Interviewer: The binder covers a surface of a bacterial calcium-binding protein where helices and loops present both acidic and hydrophobic side chains.

The target is: MAEIDDQDQRISAIFGGKIPDVTDESLETYLGYLKEHLALPCQMTGIEDFGWEEYYVFGPGDQKEYENLKKTRPSYRDKFHLVSFEDETDEGAGILVEVRRISDRRKFTIPLAELETTERKSQNYQLLDDYSVWFVNNR

The starting minibinder is: MISIAEIMRLIDEMHFSIYRRYRNPDFLQKFEEMQEKAKEYAVARLEQFRSNPDGDDEEMREMFESFFERFEIKVFKLADRYNLPPVQ

Predicted starting complex, target first:
């Protein structure tokens, strides 16, 4: 209850008042804010299975095929380091980030709203959770 | 055993529970899409199991218990993303 009210207040402050719908303009504002306040290094993982994984995690996909595909595709249980923010946002996916998988150093571009930090007590956790909630609820 | 009709009934029972618990229309639309996928995947898993001559009823039961558990987890994670509290 109080935590949700505090979250709205934090998001409202980013925009200097009313919480806007997600648009190219509001995404650019949020991107600038996150670039300024998100601390590096930031270790990340997927909030839930990525879209390509659903067929294997929830659906009937072959598990040997899944293990092979995970070698070259990002999986929600992988751990990543945030490398950089992409300059252009996408209205459908929001803020995009380049990440590097820790296990093999492969790079991927992933929507930030699909990621969370593994460091639950860091300031980054709140920053990223606030963004994800705003992005999902104001589209 | 478990028939396709019984699987569909169990998925529909979760539907009823969710509609009593949550009211956000965007969440409910996403849930209905997920429910339709769940029905398709359940049918596909049942067909895979029935084509395996080594499968038995206990293995099938365990597979569907895991399936429904995963479906429920996905639904509650979806609700968390929408910041939805449990319906009392």
């Amino acid at each position: 209850m109080a935590e949700i009210d505090d979250q709205d207040q934090r998001i409202s402050a980013i925009f200097g008042g009313k919480i806007p719908d997600v648009t190219d303009e509001s995404l650019e504002t949020y991107l600038g804010y996150l670039k300024e306040h998100l601390a590096l290094p930031c270790q990340m993982t997927g909030i839930e299975d990525f879209g390509w994984e659903e067929y294997y995690v929830f659906g009937p996909g072959d598990q040997k095929e899944y293990e092979n595909l995970k070698k070259t595709r990002p999986s929600y249980r992988d751990k990543f380091h945030l490398v950089s923010f992409e300059d252009e946002t996408d209205e459908g996916a929001g803020i995009l980030v380049e990440v590097r998988r820790i296990s093999d150093r492969r790079k991927f571009t992933i929507p930030l709203a699909e990621l969370e930090t593994t460091e639950r007590k860091s300031q980054n956790y709140q920053l990223l959770d606030d963004y994800s909630v705003w992005f999902v609820n104001n589209r | 055993m478990i028939s396709i009709a019984e699987i569909m009934r169990l998925i529909d029972e979760m539907h009823f529970s969710i509609y009593r618990r949550y009211r956000n229309p965007d969440f409910l639309q996403k849930f209905e899409e997920m429910q339709e996928k769940a029905k398709e995947y359940a049918v596909a898993r049942l067909e895979q199991f029935r084509s395996n001559p080594d499968g038995d009823d206990e293995e099938m039961r365990e597979m569907f218990e895991s399936f429904f558990e995963r479906f429920e987890i996905k639904v509650f994670k979806l609700a968390d993303r929408y910041n939805l509290p449990p319906v009392q």

How do they meet?

Designer: Binder helices 2 and 3 surround target F58, with helix 2 extending over target P60 and helix 3 reaching target E48, D49 and V136. All structures and effects on binding here come from computation, not measurement. Each round is compared with the parent, the best design so far.

Interviewer: What does D26P/A44E/S66E do to the binder?

Designer: It is expected to help, and becomes the parent. On helix 2, A44 only touches target P60, while the longer glutamate also packs and hydrogen-bonds with target Y55. P26 grazes target V136, and position 66 makes no steady contact. The added reach at 44 is a plausible cause, though not isolated.

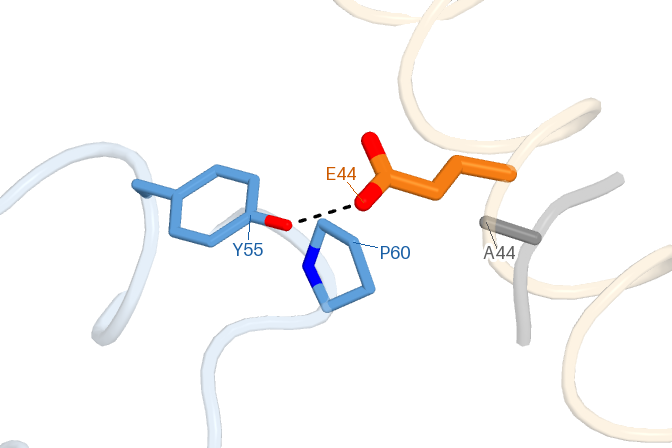
A44E beside target Y55 and P60, with the old side chain gray, the new orange and target residues blue. Each close-up shows one of several predicted models, with close polar atoms joined by dashes; the text counts only contacts that most of the models share.

Interviewer: And A38S/R45Q/Q48N/N83Q?

Designer: That is expected to hurt badly, leaving no reliable binding pose. In the parent, helix 2 residues A38, R45 and Q48 line target F58 through P60, and loop residue N83 hydrogen-bonds to target Q7. Serine's polarity may suit the F58 ring poorly, but any of the four could be responsible.

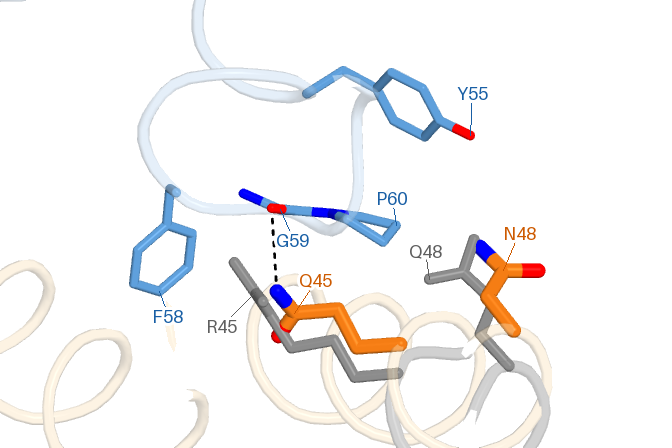
R45Q and Q48N near target Y55, F58, G59 and P60.

Interviewer: What about Y41L/E44D/F71Y/R81Y?

Designer: These are expected to hurt greatly, and the placement becomes uncertain. Y41 on helix 2 spans target E54, Y55 and F58 through P60, while R81 on helix 3 forms a salt bridge with target E48. Leucine lacks the ring and tyrosine the charge. The set also shortens E44 and adds a hydroxyl to F71, beside target F58.

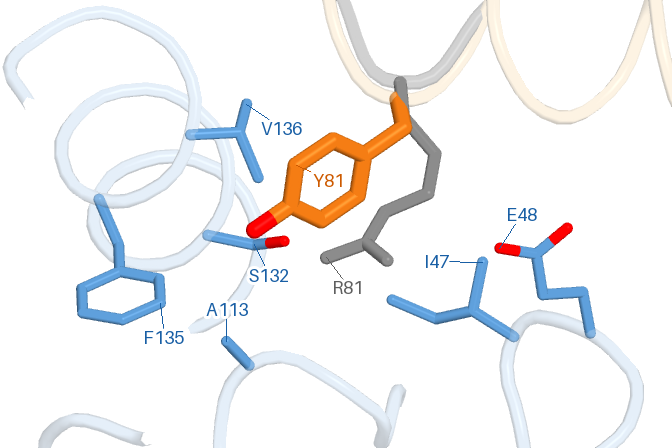
R81Y, overlaid on the parent's pose, near target I47, E48 and A113.

Interviewer: How does A38N/Y41P/R45M/F67L fare?

Designer: It is expected to hurt severely, with no dependable complex. All four parent residues contact target F58. Proline removes the broad ring at 41 and tends to disrupt a helix from within, making it a suspect, although the effects cannot be separated.

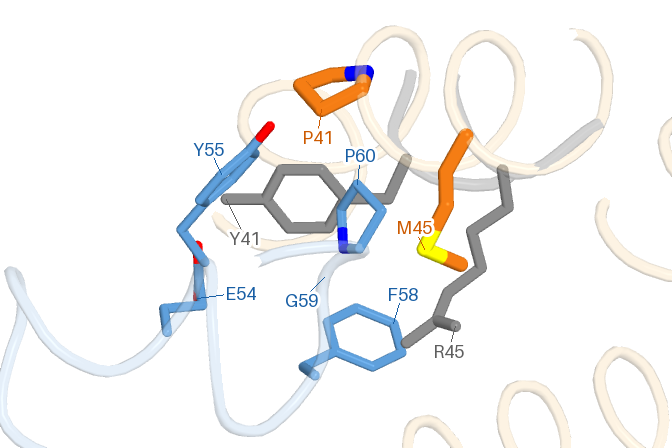
Y41P and R45M, overlaid on the parent's pose, near target E54, F58 and P60.

Interviewer: What happens with R70K?

Designer: This replacement is expected to help, and is kept. On helix 3, lysine preserves arginine's hydrogen bond to the target V57 backbone and adds packing against target F58. Its slimmer tip may let the hydrocarbon stem settle against the ring.

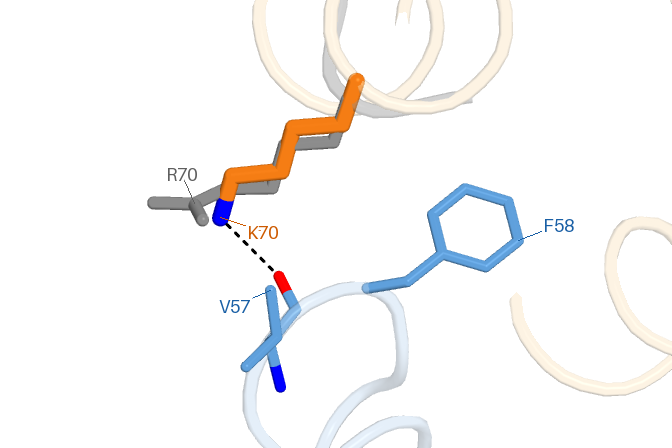
R70K beside target V57 and F58.

Interviewer: And A38Y/Y41E/E44W/K77H?

Designer: The combination is expected to hurt heavily, and no clear pose emerges. Large rings at 38 and 44 could crowd the target, and glutamate at 41 would put negative charge near target E54. K77, on helix 3, only brushes target E48 in the parent.

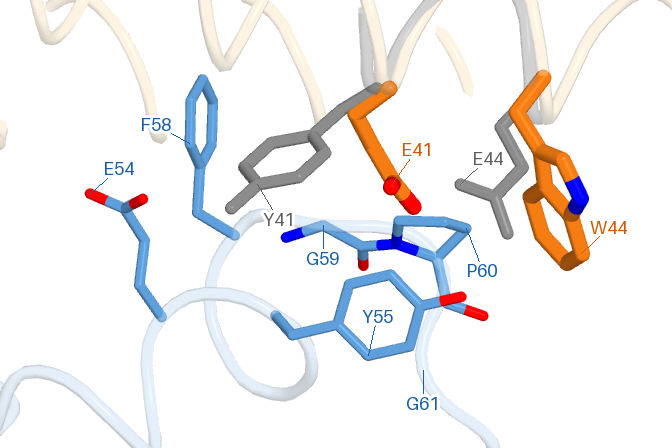
Y41E and E44W, overlaid on the parent's pose, near target E54, Y55 and P60.

Interviewer: What follows from K37R/K74A?

Designer: The pair is expected to hurt a great deal, leaving the docking unresolved. K37 on helix 2 only grazes target E54, and arginine keeps its charge. K74 on helix 3 forms salt bridges with target D49 and E54 and lies against F58. Alanine offers neither that charge nor that reach, so it seems the likelier cause.

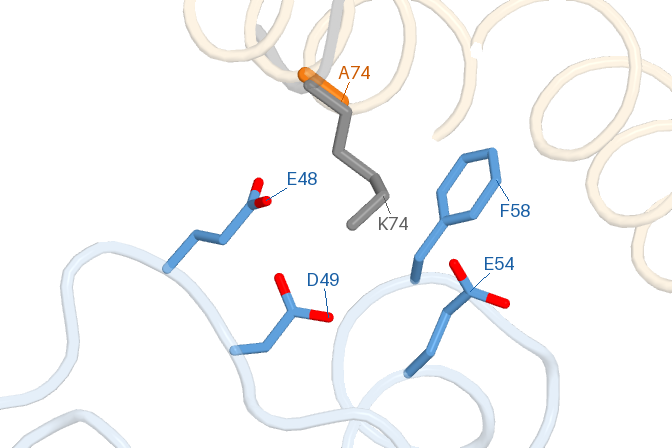
K74A, overlaid on the parent's pose, near target D49, E54 and F58.

Interviewer: How about A38V/Y41F/F67A/R81K?

Designer: They are expected to hurt sharply, with no trustworthy pose. Phenylalanine lacks the hydroxyl Y41 can offer target E54, and lysine has fewer hydrogen-bond donors than R81. Around target F58, position 38 grows while 67 shrinks. Several mostly conservative changes may add up.

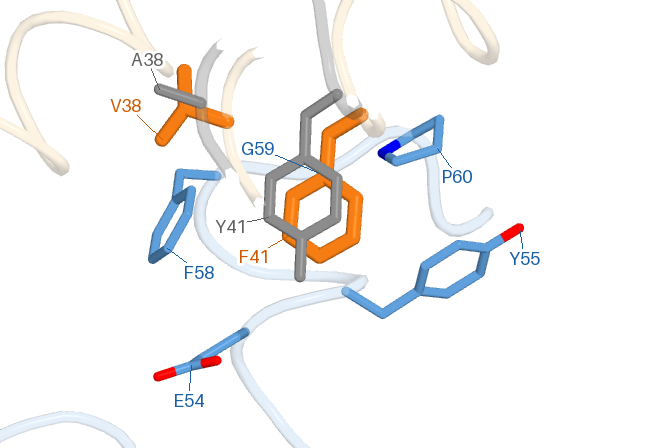
Y41F and A38V near target E54, F58 and P60.

Interviewer: And E44W/R45Q/Y82Q?

Designer: This set is expected to hurt badly, and the binder finds no convincing position. It alters two neighbors of target P60 and removes the helix 3 ring resting on target V136. Tryptophan also cannot accept a hydrogen bond from target Y55 as glutamate can. Which matters most is unclear.

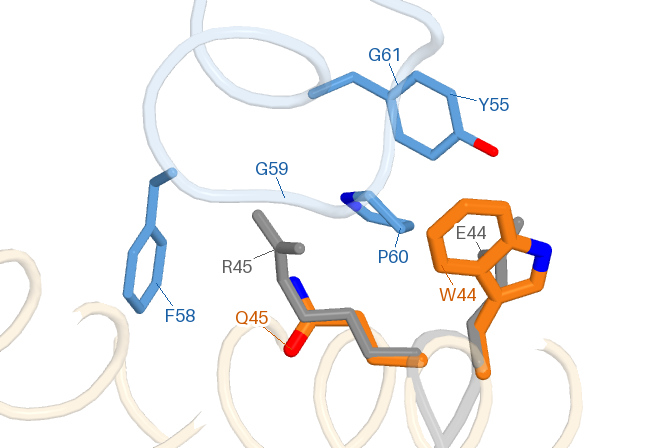
R45Q and E44W, overlaid on the parent's pose, near target Y55, F58 and P60.

Interviewer: What does R61D/F67L do?

Designer: It is expected to help, giving a new parent. On helix 3, leucine still packs against target F58, so 67 apparently needs no ring. Position 61 has no steady contact either way. Elsewhere, binder N83 gains target I4, and binder K30 leaves the like-charged target R139, though K74 loses its bridge to target E54. Neither replacement can be credited alone.

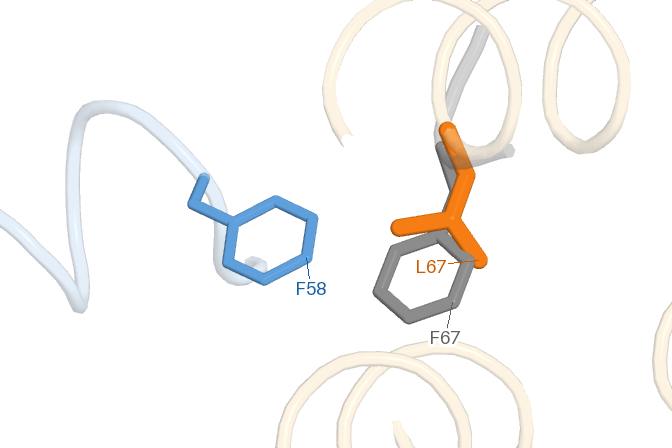
F67L beside target F58.

Interviewer: What about Y41I/K77I/R81D?

Designer: It is expected to hurt greatly, with no credible pose remaining. Isoleucine has neither the ring nor the hydroxyl of Y41. Removing K77's charge and reversing R81's probably makes helix 3 a poor neighbor for acidic target E48.

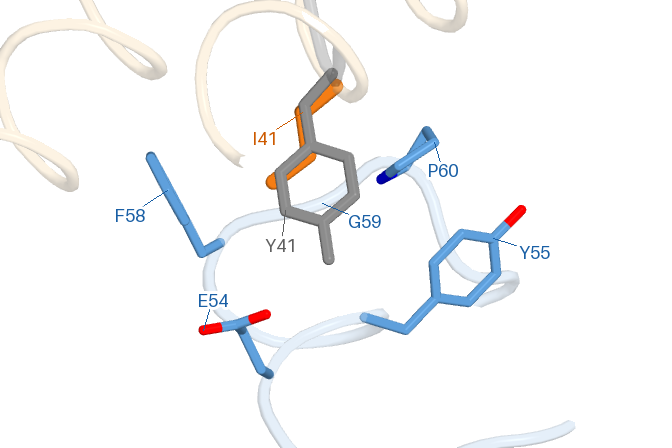
Y41I, overlaid on the parent's pose, near target E54, Y55, F58 and P60.

Interviewer: And K70Y/K77E/N83D/L84N?

Designer: These are expected to hurt severely, and the binding arrangement is uncertain. A rigid ring replaces the flexible lysine at target V57 and F58, while new acids arrive near target E48 and Q7. Crowding or repulsion could explain it. Loop residue L84 has no steady contact to lose.

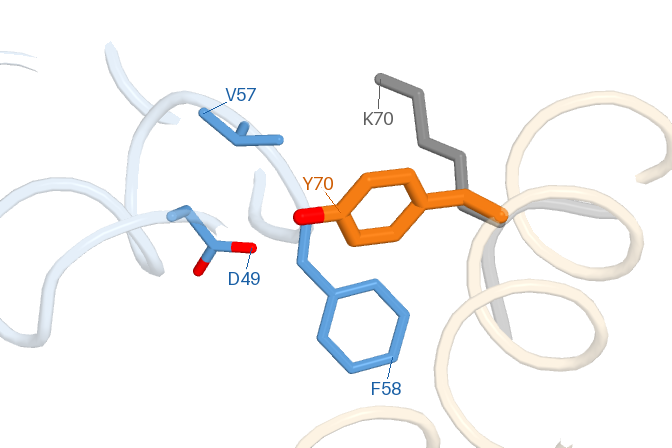
K70Y, overlaid on the parent's pose, near target D49, V57 and F58.

Interviewer: How does Q48V/K70T/R81H compare?

Designer: It is expected to hurt heavily, with no settled pose. All three side chains get shorter. They may fall short of their target partners: P60 for binder position 48, the V57 backbone for 70, and E48 for 81, where histidine is also mostly uncharged.

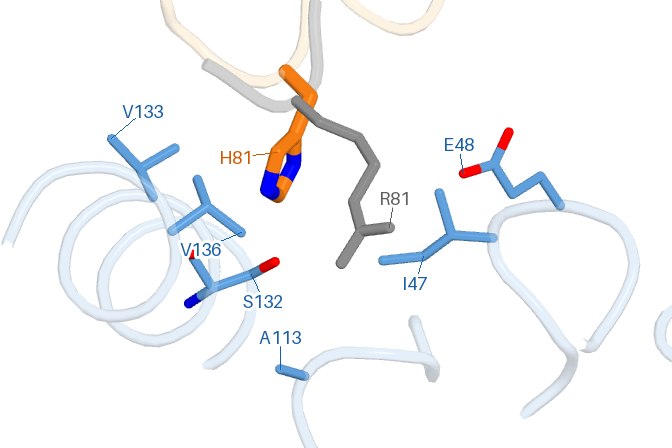
R81H, overlaid on the parent's pose, near target I47, E48 and A113.

Interviewer: What comes of I7V/F16D/M34L/D56T?

Designer: The set is expected to help, and carries forward. On helix 2, leucine packs against target F58, which methionine only skims. Positions 7 and 16 on helix 1 and 56 in a loop make no steady contact. Closer hydrophobic packing may contribute, but so might indirect effects.

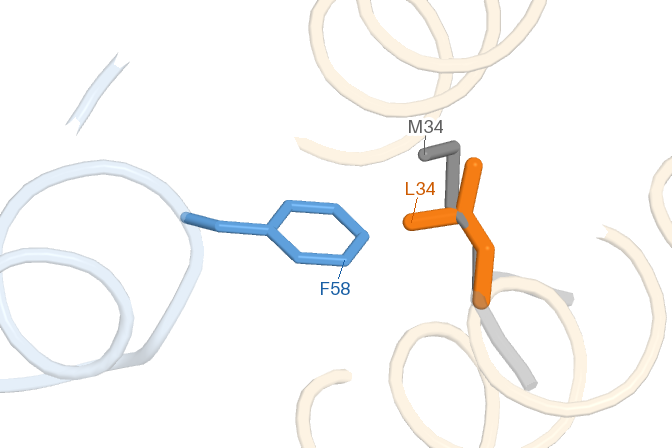
M34L beside target F58.

Interviewer: And R45I/L78Q/N83G?

Designer: They are expected to help, and join the parent. Isoleucine keeps the packing on target P60 but gives up R45's hydrogen bonds to the target F58 and G59 backbone, while glycine drops the bond to target Q7. Those bonds therefore look dispensable. On helix 3, Q78 gains a hydrogen bond to target E48, which leucine's side chain cannot supply. Binder K77 and P26 gain packing on target E48 and N137, respectively, while L34 loses target F58. The gains around E48 may outweigh the losses.

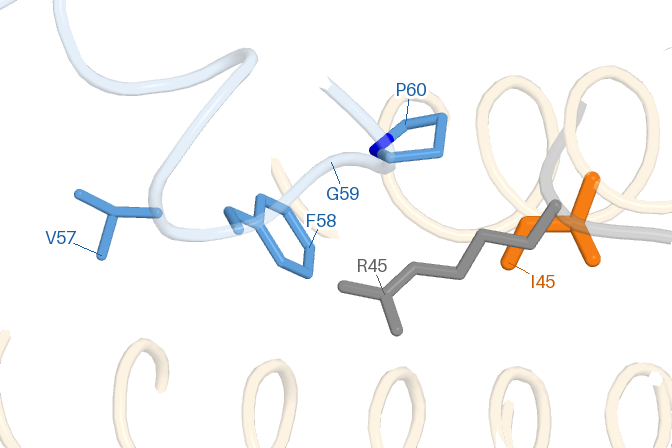
R45I near target V57, F58, G59 and P60.

Interviewer: What about Y82T/P85M?

Designer: The pair is expected to hurt, so the parent stays. Threonine retains the backbone hydrogen bond to target N137 but loses tyrosine's packing on V136, probably because it is too small. Binder K70 and K77 also lose packing on target V57 and I47. Loop position 85 has no steady contact either way.

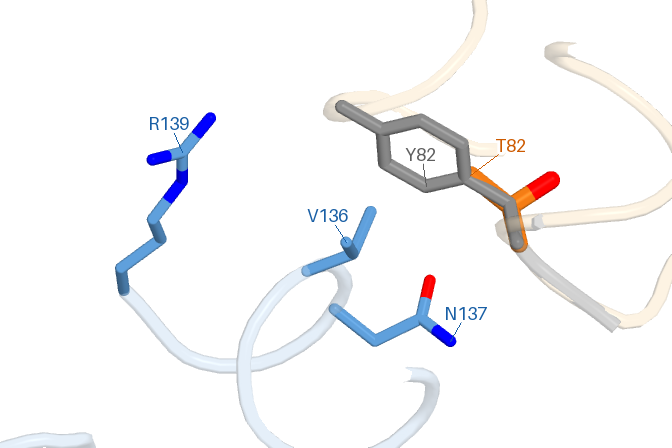
Y82T near target V136, N137 and R139.

Interviewer: And E65I?

Designer: It is expected to make little difference, and is not kept. Neither side chain at this helix 3 position steadily touches the target.

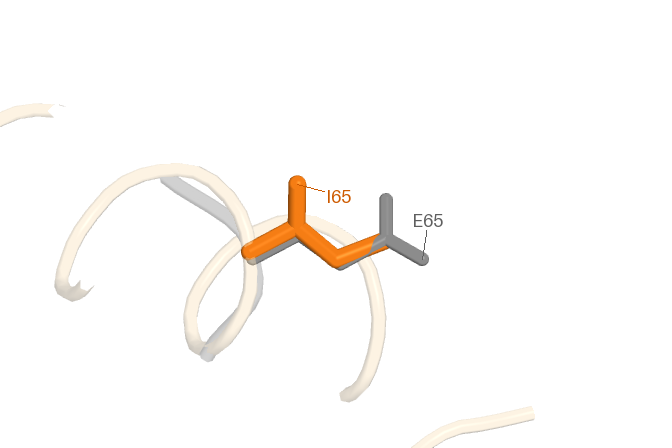
E65I, with no target residue close enough to draw.

Interviewer: Which design comes out best, and what does this target want?

Designer: The parent formed by R45I/L78Q/N83G, which has a confidently modelled interface and is predicted to bind far better than the start.

Its sequence is: MISIAEVMRLIDEMHDSIYRRYRNPPFLQKFEELQEKAKEYAVEILEQFRSNPDGTDEEMDEMFEELFEKFEIKVFKQADRYGLPPVQ

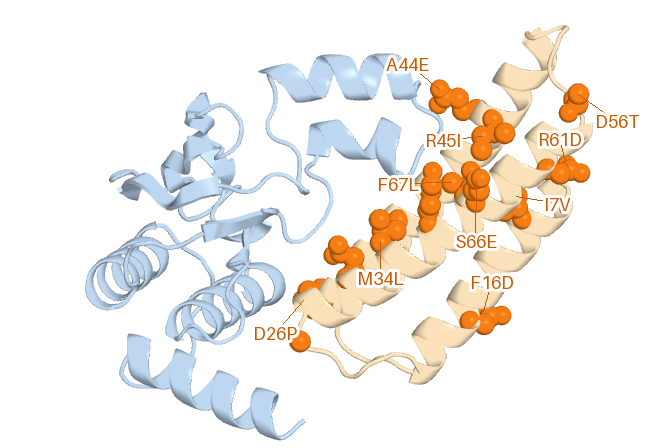
The final complex, with the target pale blue, the binder pale orange and side chains that differ from the start as orange spheres.

Designer: The predictions favor a hydrophobic pocket for target F58, built from small A38, aromatic Y41 and F71, L67, and the stems of K70 and K74. Binder Y41 and E44 add hydrogen bonds to target E54 and Y55, while I45 and Q48 cover target P60.

The target's acids suit long cations and hydrogen-bond donors: binder K37 for E54, K74 for E48 and D49, and K77, Q78 and R81 around E48. A large ring at binder position 82 suits target V136.

The predictions argue against acids facing that acidic patch, bulk at 38, shortening 70, 74, 81 or 82, and replacing Y41. Those cautions come from grouped replacements, so the cost of each alone remains uncertain.